User: Which surface does this minibinder cover on its target, the large ribosomal subunit protein eL31 from the TACK group?

Target: MPSSKSEGIYIIPLRRVYMAKGRRDRGKRAIRYIRKFLERHLGGRVLLDPYISSYVYQRKIEKPPRYIVVKFMRIDEGVYKAMLAFLVKR

Starting binder: DEEDEYEKDEDSARQMARILLPGDASEKSIRAMVRFLKLLHRAQQLGLEDDPKIKRKVRRFARKRLRAAKKRGKKLQIEFFELVLAQFS

This is the structural model for those sequences.
């Protein structure tokens, strides 16, 4: 069921991406995991702001960030936009 | 060897805590924020945003931090805690 919340924030740990086999594809898996995480929890379609991809890929594709903090807002019925809330530098 | 680098999870949580607290925050405040961030993450993973006990716990801490952030005019911190309160409303 779609979430009743029109805005919020998620702290998404990316440990499952690091524990999965295939280290070369970790960045691509991280993006896919983030989108699926948000869609599962929000119950709708999630449009990822491009800066989420830029943030993940600024680090080596084999070493995505261990956490990403993402804010969301509902922009239409069953549709959400997700954006970086802030950077965690390492 | 690269997989062993993931042992830095605690460092990442402390880094987030420092972003969400004033620059002069005590070690006790940093540890409390780390505990809060872990609670917040666990509650979100389990979909407990509407559980009354979890809501009270999360909202009490978030309101306290929001007041402190507003006093200091820290826009990023204000936004973070307002979003937490909205999600756990």
């Amino acid at each position: 069921m779609p979430s009743s919340k029109s805005e919020g924030i998620y702290i998404i740990p990316l440990r499952r991406v690091y524990m999965a086999k295939g280290r070369r594809d970790r960045g691509k898996r991280a993006i896919r995991y983030i989108r699926k995480f948000l869609e599962r929890h929000l119950g709708g379609r999630v449009l990822l702001d491009p800066y989420i991809s830029s943030y993940v890929y600024q680090r080596k594709i084999e070493k995505p960030p261990r956490y990403i903090v993402v804010k969301f807002m509902r922009i239409d019925e069953g549709v959400y936009k997700a954006m970086l809330a802030f950077l965690v530098k390492r | 060897d690269e997989e062993d680098e993931y042992e830095k999870d605690e460092d990442s949580a402390r880094q987030m805590a420092r972003i969400l607290l004033p620059g002069d925050a005590s070690e006790k405040s940093i540890r409390a924020m780390v505990r809060f961030l872990k609670l917040l993450h666990r509650a979100q993973q389990l979909g407990l945003e509407d559980d009354p006990k979890i809501k009270r716990k999360v909202r009490r801490f978030a309101r306290k931090r929001l007041r402190a952030a507003k006093k200091r005019g820290k826009k990023l911190q204000i936004e973070f805690f307002e979003l937490v309160l909205a999600q756990f409303s």

Advisor: Mainly the target's strands, with their hydrophobic Ile9, Ile11 and Tyr67, and neighbouring loop residues such as Phe86 and Val88. The 89-residue binder lays helices across this patch, while its acidic N-terminal loop reaches target arginines. Every structure and outcome here is computed, so each verdict reflects a predicted interface and no laboratory measurement.

User: The first step combines Glu49Asp, Leu76Pro and Gln87Arg in the binder. What happens?

Advisor: Binder Glu49 grazes target Tyr10, Leu76 rests on target Phe86, and Gln87 lies against target Gly8 while hydrogen-bonding to the target's Ile9 backbone. The trio is predicted to diminish binding sharply, with no reliable placement of the binder. Proline may disrupt the fourth helix, though no substitution can be blamed individually. The starting design remains the running best.

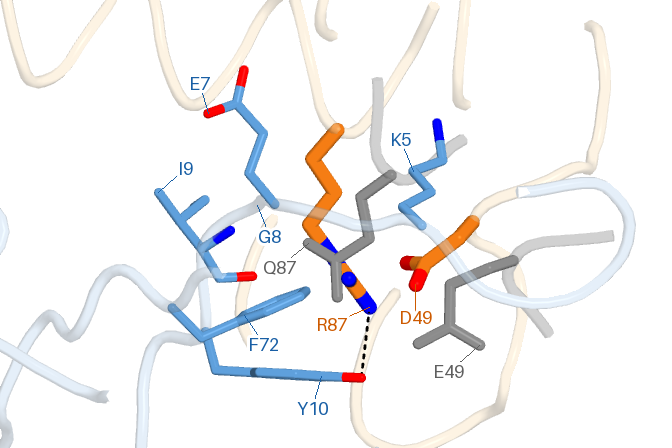
Gln87Arg and Glu49Asp near target Gly8, Ile9 and Tyr10, with old side chains gray, new ones orange and target residues blue. In every panel, a dashed line is a polar contact in that particular model; the text counts only contacts that most of the models share.

User: What about Glu49Phe alone, at that loop position beside target Tyr10?

Advisor: This is predicted to diminish binding greatly, and the pose becomes uncertain. So faint an original contact does not explain the loss; perhaps the loop needs a polar residue.

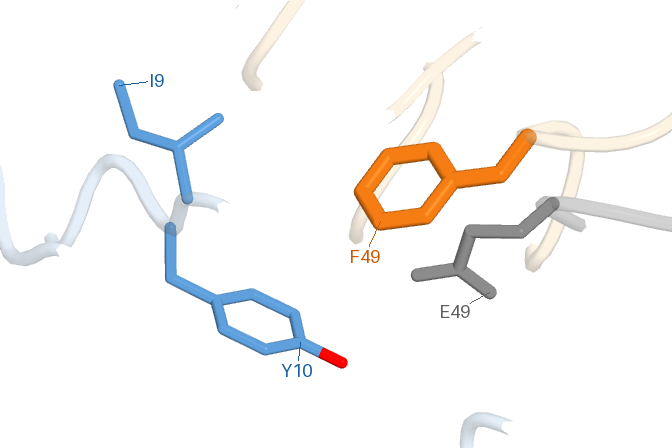
Glu49Phe beside target Ile9 and Tyr10.

User: How does Ile19Leu fare?

Advisor: Ile19, in the binder's first helix, sits against target Phe86 and Val88. The swap is predicted to diminish binding severely, leaving no dependable pose. Leucine is the same size but branches farther from the backbone, so shape may matter here.

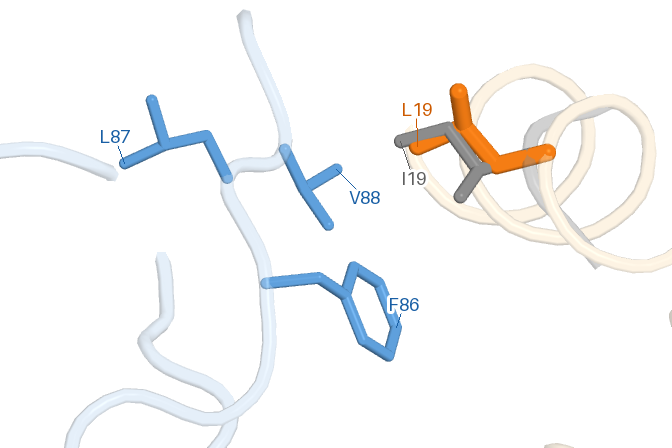
Ile19Leu with target Phe86, Leu87 and Val88.

User: And Leu83Phe, in the fourth helix?

Advisor: Binder Leu83 nestles among target Glu7, Gly8, Ile9 and Lys71. Phenylalanine is predicted to diminish binding steeply, and no convincing complex emerges. A rigid ring is probably too bulky where the helix runs so close to the target's strand.

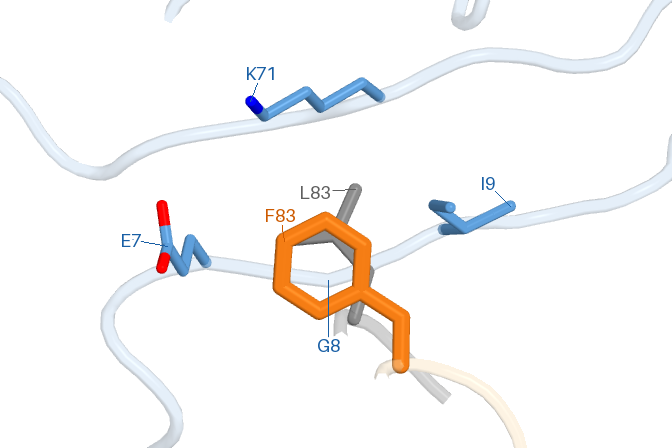
Leu83Phe among target Glu7, Gly8, Ile9 and Lys71.

User: What does Phe80Lys do?

Advisor: Binder Phe80 covers target Ile9 and Phe86. With lysine there, predicted binding diminishes drastically and the binder cannot be placed with confidence. The likely cost is trading a nonpolar ring for a charge against hydrophobic side chains.

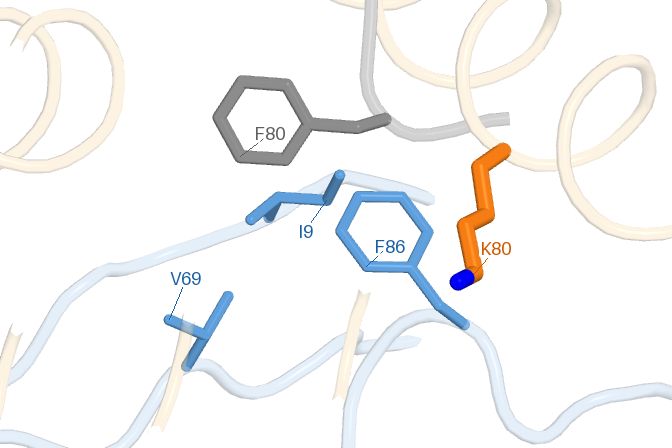
Phe80Lys facing target Ile9, Val69 and Phe86.

User: The next step makes His41Tyr, Gln45Met and Arg63Lys together. How does it compare?

Advisor: In the binder's second helix, His41 hydrogen-bonds to the target's Ile11 backbone and touches target Pro13, while Gln45 meets target Phe37. Binder Arg63, in the third helix, has no lasting target contact. The set is predicted to boost binding and becomes the running best. Binder Tyr41 keeps the proline contact without the hydrogen bond, Met45 stays on target Phe37, and Lys63 remains unengaged. Binder Asp1 loses its salt bridge to target Arg23. Better nonpolar packing may outweigh those losses, but the credit cannot be divided.

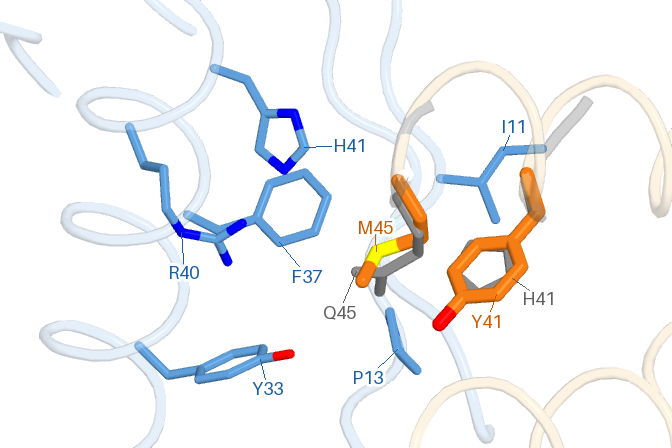
His41Tyr and Gln45Met near target Ile11, Pro13 and Phe37.

User: Building on that, what comes of Leu37Phe?

Advisor: Binder Leu37, also in the second helix, only brushes target Ile11. The substitution is predicted to diminish binding and is dropped. The ring actually packs more fully on that isoleucine, so the contacts do not explain the decline.

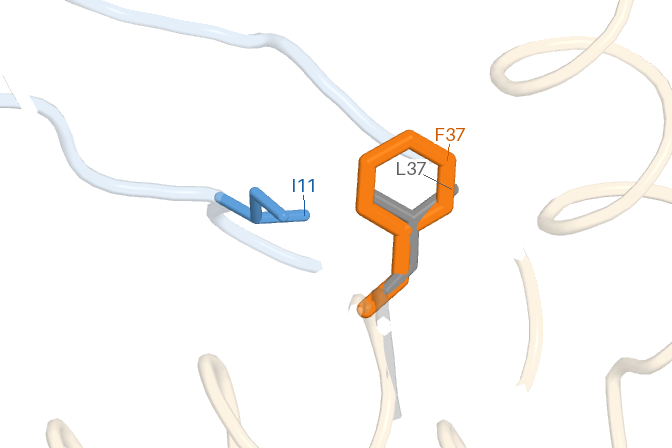
Leu37Phe next to target Ile11.

User: What about Tyr6Ala, Gln44Tyr and Asp50Tyr?

Advisor: The backbone of binder Tyr6 hydrogen-bonds to target Tyr67, and binder Asp50 pairs with target Lys5. Binder Gln44 bonds to the target backbone at Ile9 and Ile11, and also contacts target Tyr10 and His41. Together the substitutions are predicted to diminish binding heavily, with no trustworthy pose. Losing the glutamine's hydrogen bonds or the salt bridge could each contribute.

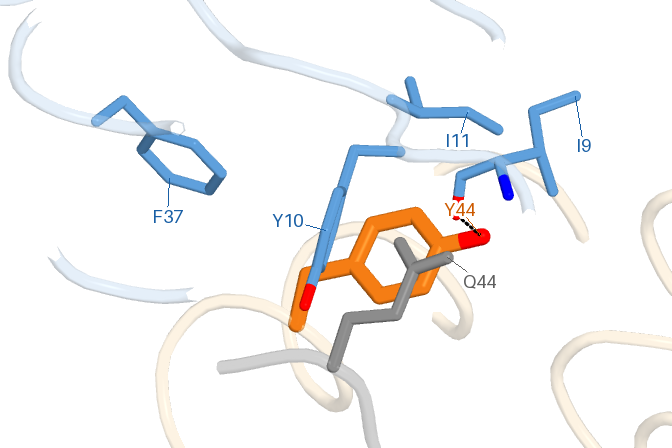
Gln44Tyr beside target Ile9, Tyr10, Ile11 and Phe37.

User: And Glu5Lys, Leu37Lys and Phe80Tyr?

Advisor: Binder Glu5 bonds through its backbone to target Arg66, Leu37 skims target Ile11, and Phe80 lies on target Ile9 and Phe86. Binding is predicted to diminish greatly, and the docking is unresolved. Extra positive charge may suit this basic target poorly, as might a hydroxyl in its hydrophobic patch, but the step does not separate these effects.

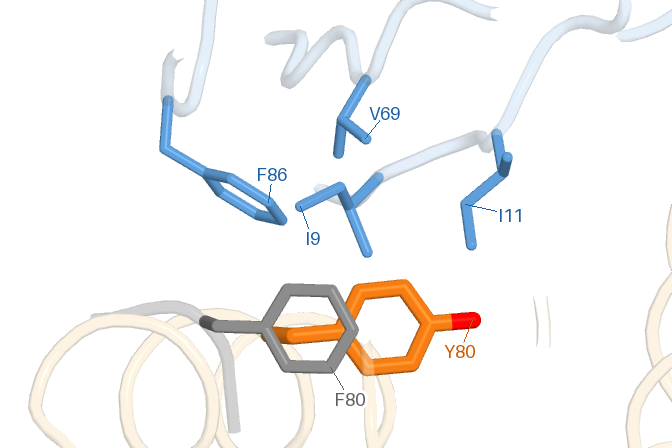
Phe80Tyr with target Ile9, Ile11, Val69 and Phe86.

User: Binder Ile19 rests on target Phe86 in the running best. What does Ile19Val do?

Advisor: Predicted binding is essentially unchanged, so isoleucine stays. Valine keeps that contact, although binder Asp9 loses a salt bridge to target Arg15. Valine and isoleucine both branch at the beta carbon, unlike leucine, which suggests that this site prefers that shape.

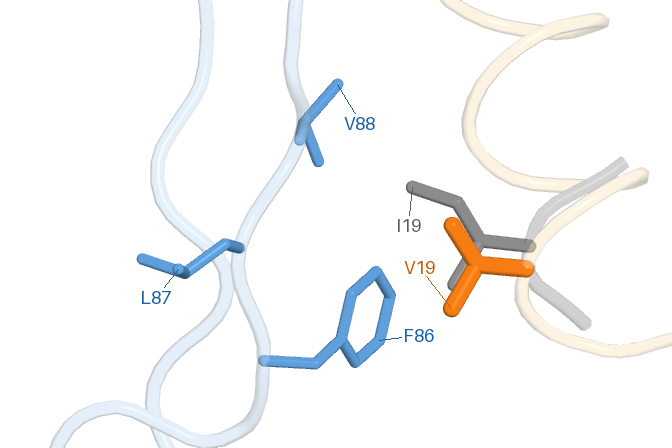
Ile19Val with target Phe86, Leu87 and Val88.

User: How about Ala86Thr?

Advisor: Ala86, in the binder's fourth helix, sits against target Glu7. Threonine is predicted to diminish binding. It retains the contact, while the bridge from binder Asp9 to target Arg15 disappears. Space may be tight here, and threonine also favors helices less than alanine does.

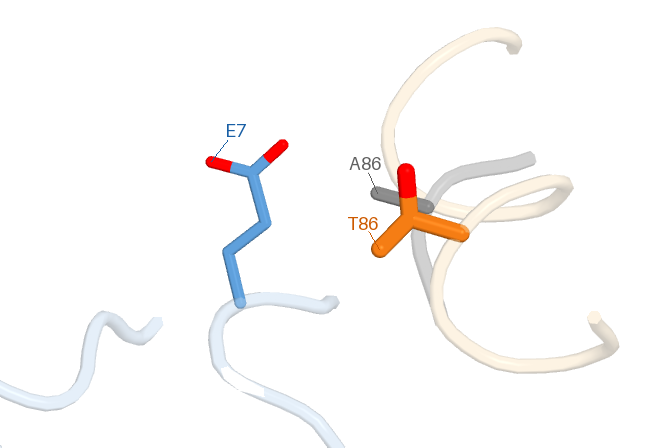
Ala86Thr beside target Glu7.

User: What follows from Gln44His, Gln87Ile and Ser89Ala?

Advisor: Both binder glutamines hydrogen-bond to the target backbone at Ile9, with Gln44 also reaching target Ile11. The backbone of binder Ser89 bonds to target Lys5. This combination is predicted to diminish binding sharply, and no credible pose remains. Glutamine's amide can both donate and accept hydrogen bonds along a strand, so removing those amides is a plausible cause, though neither is tested alone.

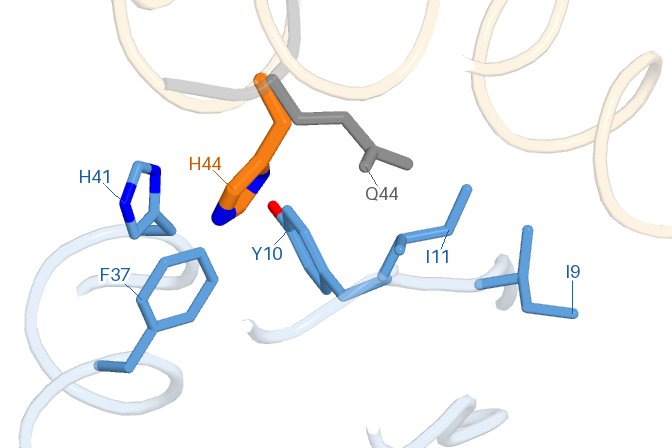
Gln44His near target Ile9, Tyr10 and Ile11, with the variant laid onto the earlier design's pose.

User: What happens with Phe36Trp?

Advisor: Phe36, in the binder's second helix, makes no consistent contact with the target. Tryptophan is predicted to boost binding, and it joins the running best. It does not engage the target either. Elsewhere, binder Gln15 gains a hydrogen bond to target Tyr67, binder Met16 trades target Val88 for Val69, and binder Asp9 loses its bridge to target Arg15. The larger ring may act indirectly, adjusting how the binder's helices sit together.

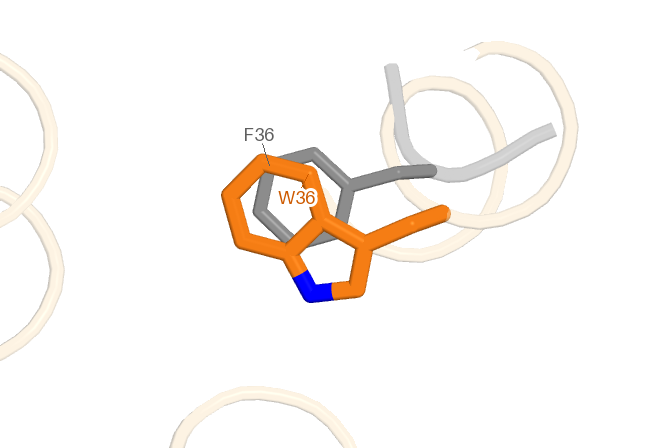
Phe36Trp, with no target residue close enough to be drawn.

User: And Ala86His, where the binder's alanine still meets target Glu7?

Advisor: Histidine is predicted to diminish binding by a wide margin. It still touches that glutamate, and some contacts appear elsewhere, but binder Gln15 loses its hydrogen bond to target Tyr67. Taken with threonine, this suggests that the position needs a small side chain.

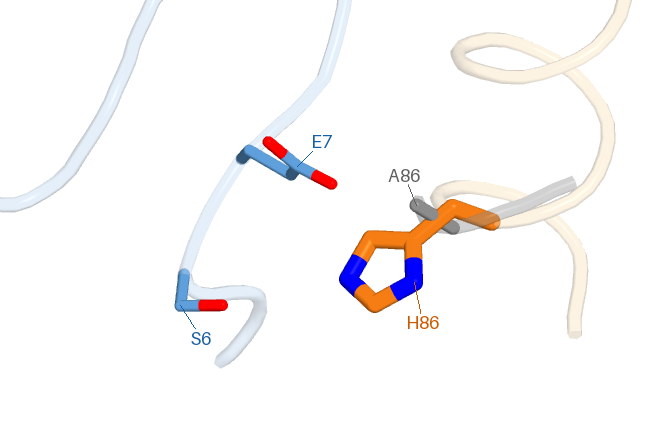
Ala86His beside target Ser6 and Glu7.

User: How do Ser12Lys, Met16Tyr and Gln87Trp fare?

Advisor: Binder Ser12 touches target Tyr67, and Met16 lies among target Ile11, Tyr67, Val69 and Phe86. Binder Gln87 contacts target Gly8, Phe72 and the Ile9 backbone. The step is predicted to diminish binding severely, leaving the binder's placement in doubt. Every replacement is larger, so crowding is a reasonable guess, without a single identifiable culprit.

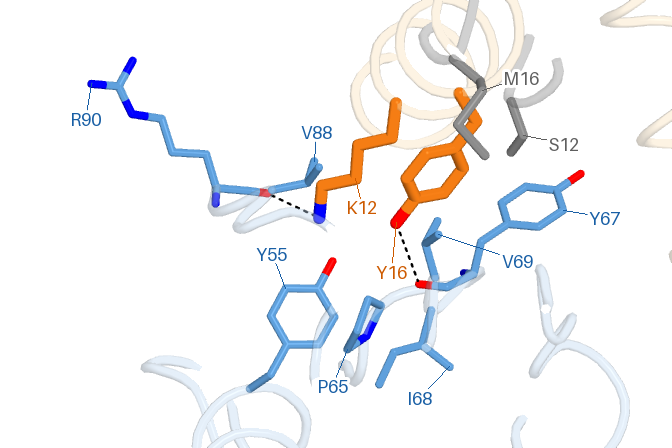
Met16Tyr and Ser12Lys near target Tyr67, Val69 and Val88.

User: What does Lys8Ile do?

Advisor: Lys8, in the binder's N-terminal loop, has no stable partner on the target. The substitution is predicted to boost binding and is carried forward. Binder Ile8 only grazes target Ile11, but binder Glu2 gains packing with target Val17 and a salt bridge to target Arg29, and binder Glu3 pairs with target Arg16. Removing a positive charge may help the acidic loop settle on this basic surface.

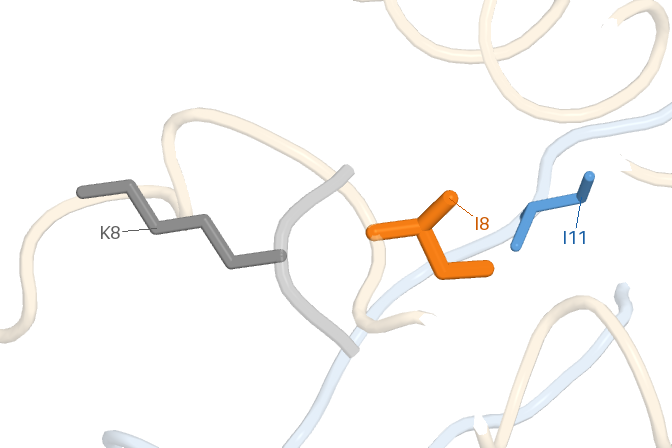
Lys8Ile near target Ile11, with the old binder laid onto the new pose.

User: And Leu39Lys?

Advisor: Binder Leu39, in the second helix, has no persistent target contact. Predicted binding holds about level, so the running best stands. Lysine also stays off the target, while the N-terminal loop exchanges partners: binder Glu5 pairs with target Arg16, for example, as binder Glu2 releases target Val17, Arg29 and Tyr33. These shifts may cancel out.

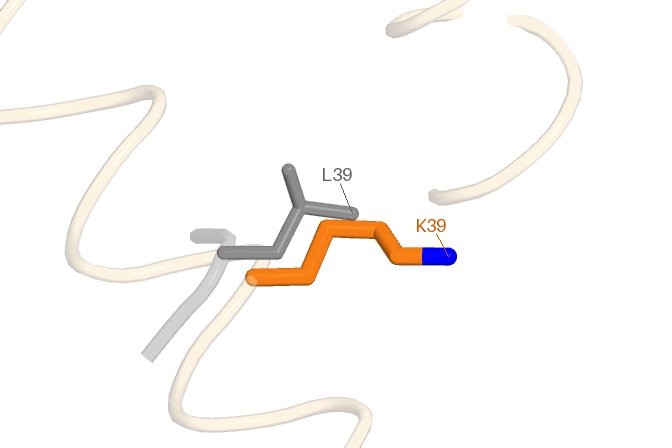
Leu39Lys, with no target residue near enough to show.

User: What about Ser12Thr, where the binder's first helix meets target Tyr67?

Advisor: It makes little difference to predicted binding, and serine is retained. Threonine preserves the tyrosine contact, binder Gln87 gains a hydrogen bond to target Tyr10, and the N-terminal loop exchanges partners much as in the previous step. There seems to be room for an extra methyl group, with no net benefit.

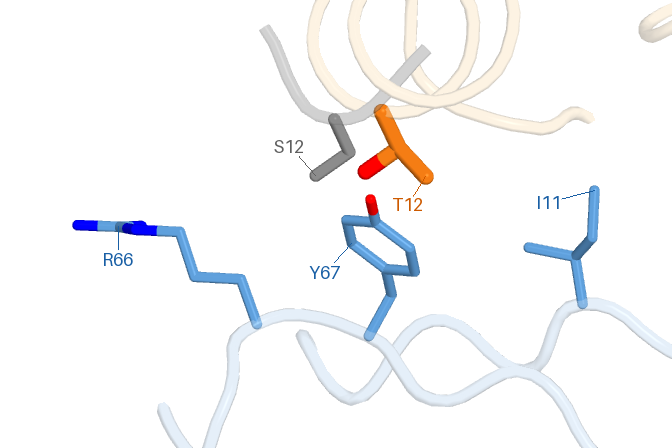
Ser12Thr with target Ile11, Arg66 and Tyr67.

User: Which design is best overall?

Advisor: The one carrying Lys8Ile, Phe36Trp, His41Tyr, Gln45Met and Arg63Lys. Together they are predicted to boost binding greatly over the start, and the interface is modelled with confidence.

Final binder: DEEDEYEIDEDSARQMARILLPGDASEKSIRAMVRWLKLLYRAQMLGLEDDPKIKRKVRRFAKKRLRAAKKRGKKLQIEFFELVLAQFS

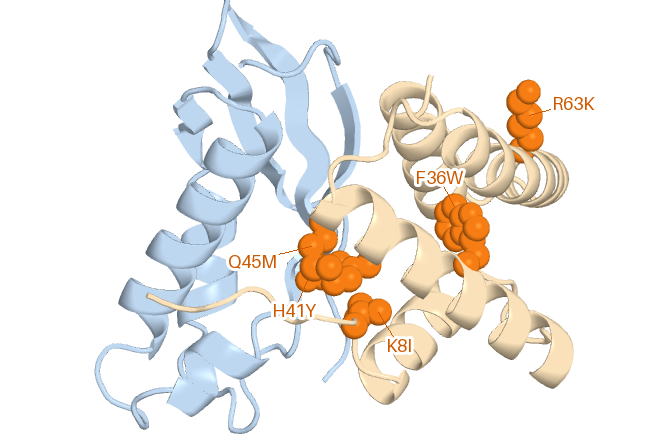
The whole final complex, with the target pale blue, the binder pale orange and side chains that differ from the start as orange spheres.

User: So what does this target want from a binder?

Advisor: The predictions favor closely fitted nonpolar side chains over target Ile9, Ile11, Val69 and Phe86. The binder supplies Met16, Leu76, Phe80, Leu83 and a beta-branched residue at position 19, with a small Ala86 against target Glu7. Binder Gln44 and Gln87 hydrogen-bond to the target's strand backbone and look worth keeping, although they are only ever changed alongside other residues.

Around that core, the predictions favor an acidic N-terminal loop facing the target's arginines, isoleucine at binder position 8, and tryptophan at position 36, away from direct contact. Binder Tyr41, on target Ile11 and Pro13, is supported only as a set with Met45 and Lys63.

They disfavor extra bulk at binder positions 83 and 86, lysine at 80, leucine at 19, and phenylalanine at 37 or 49.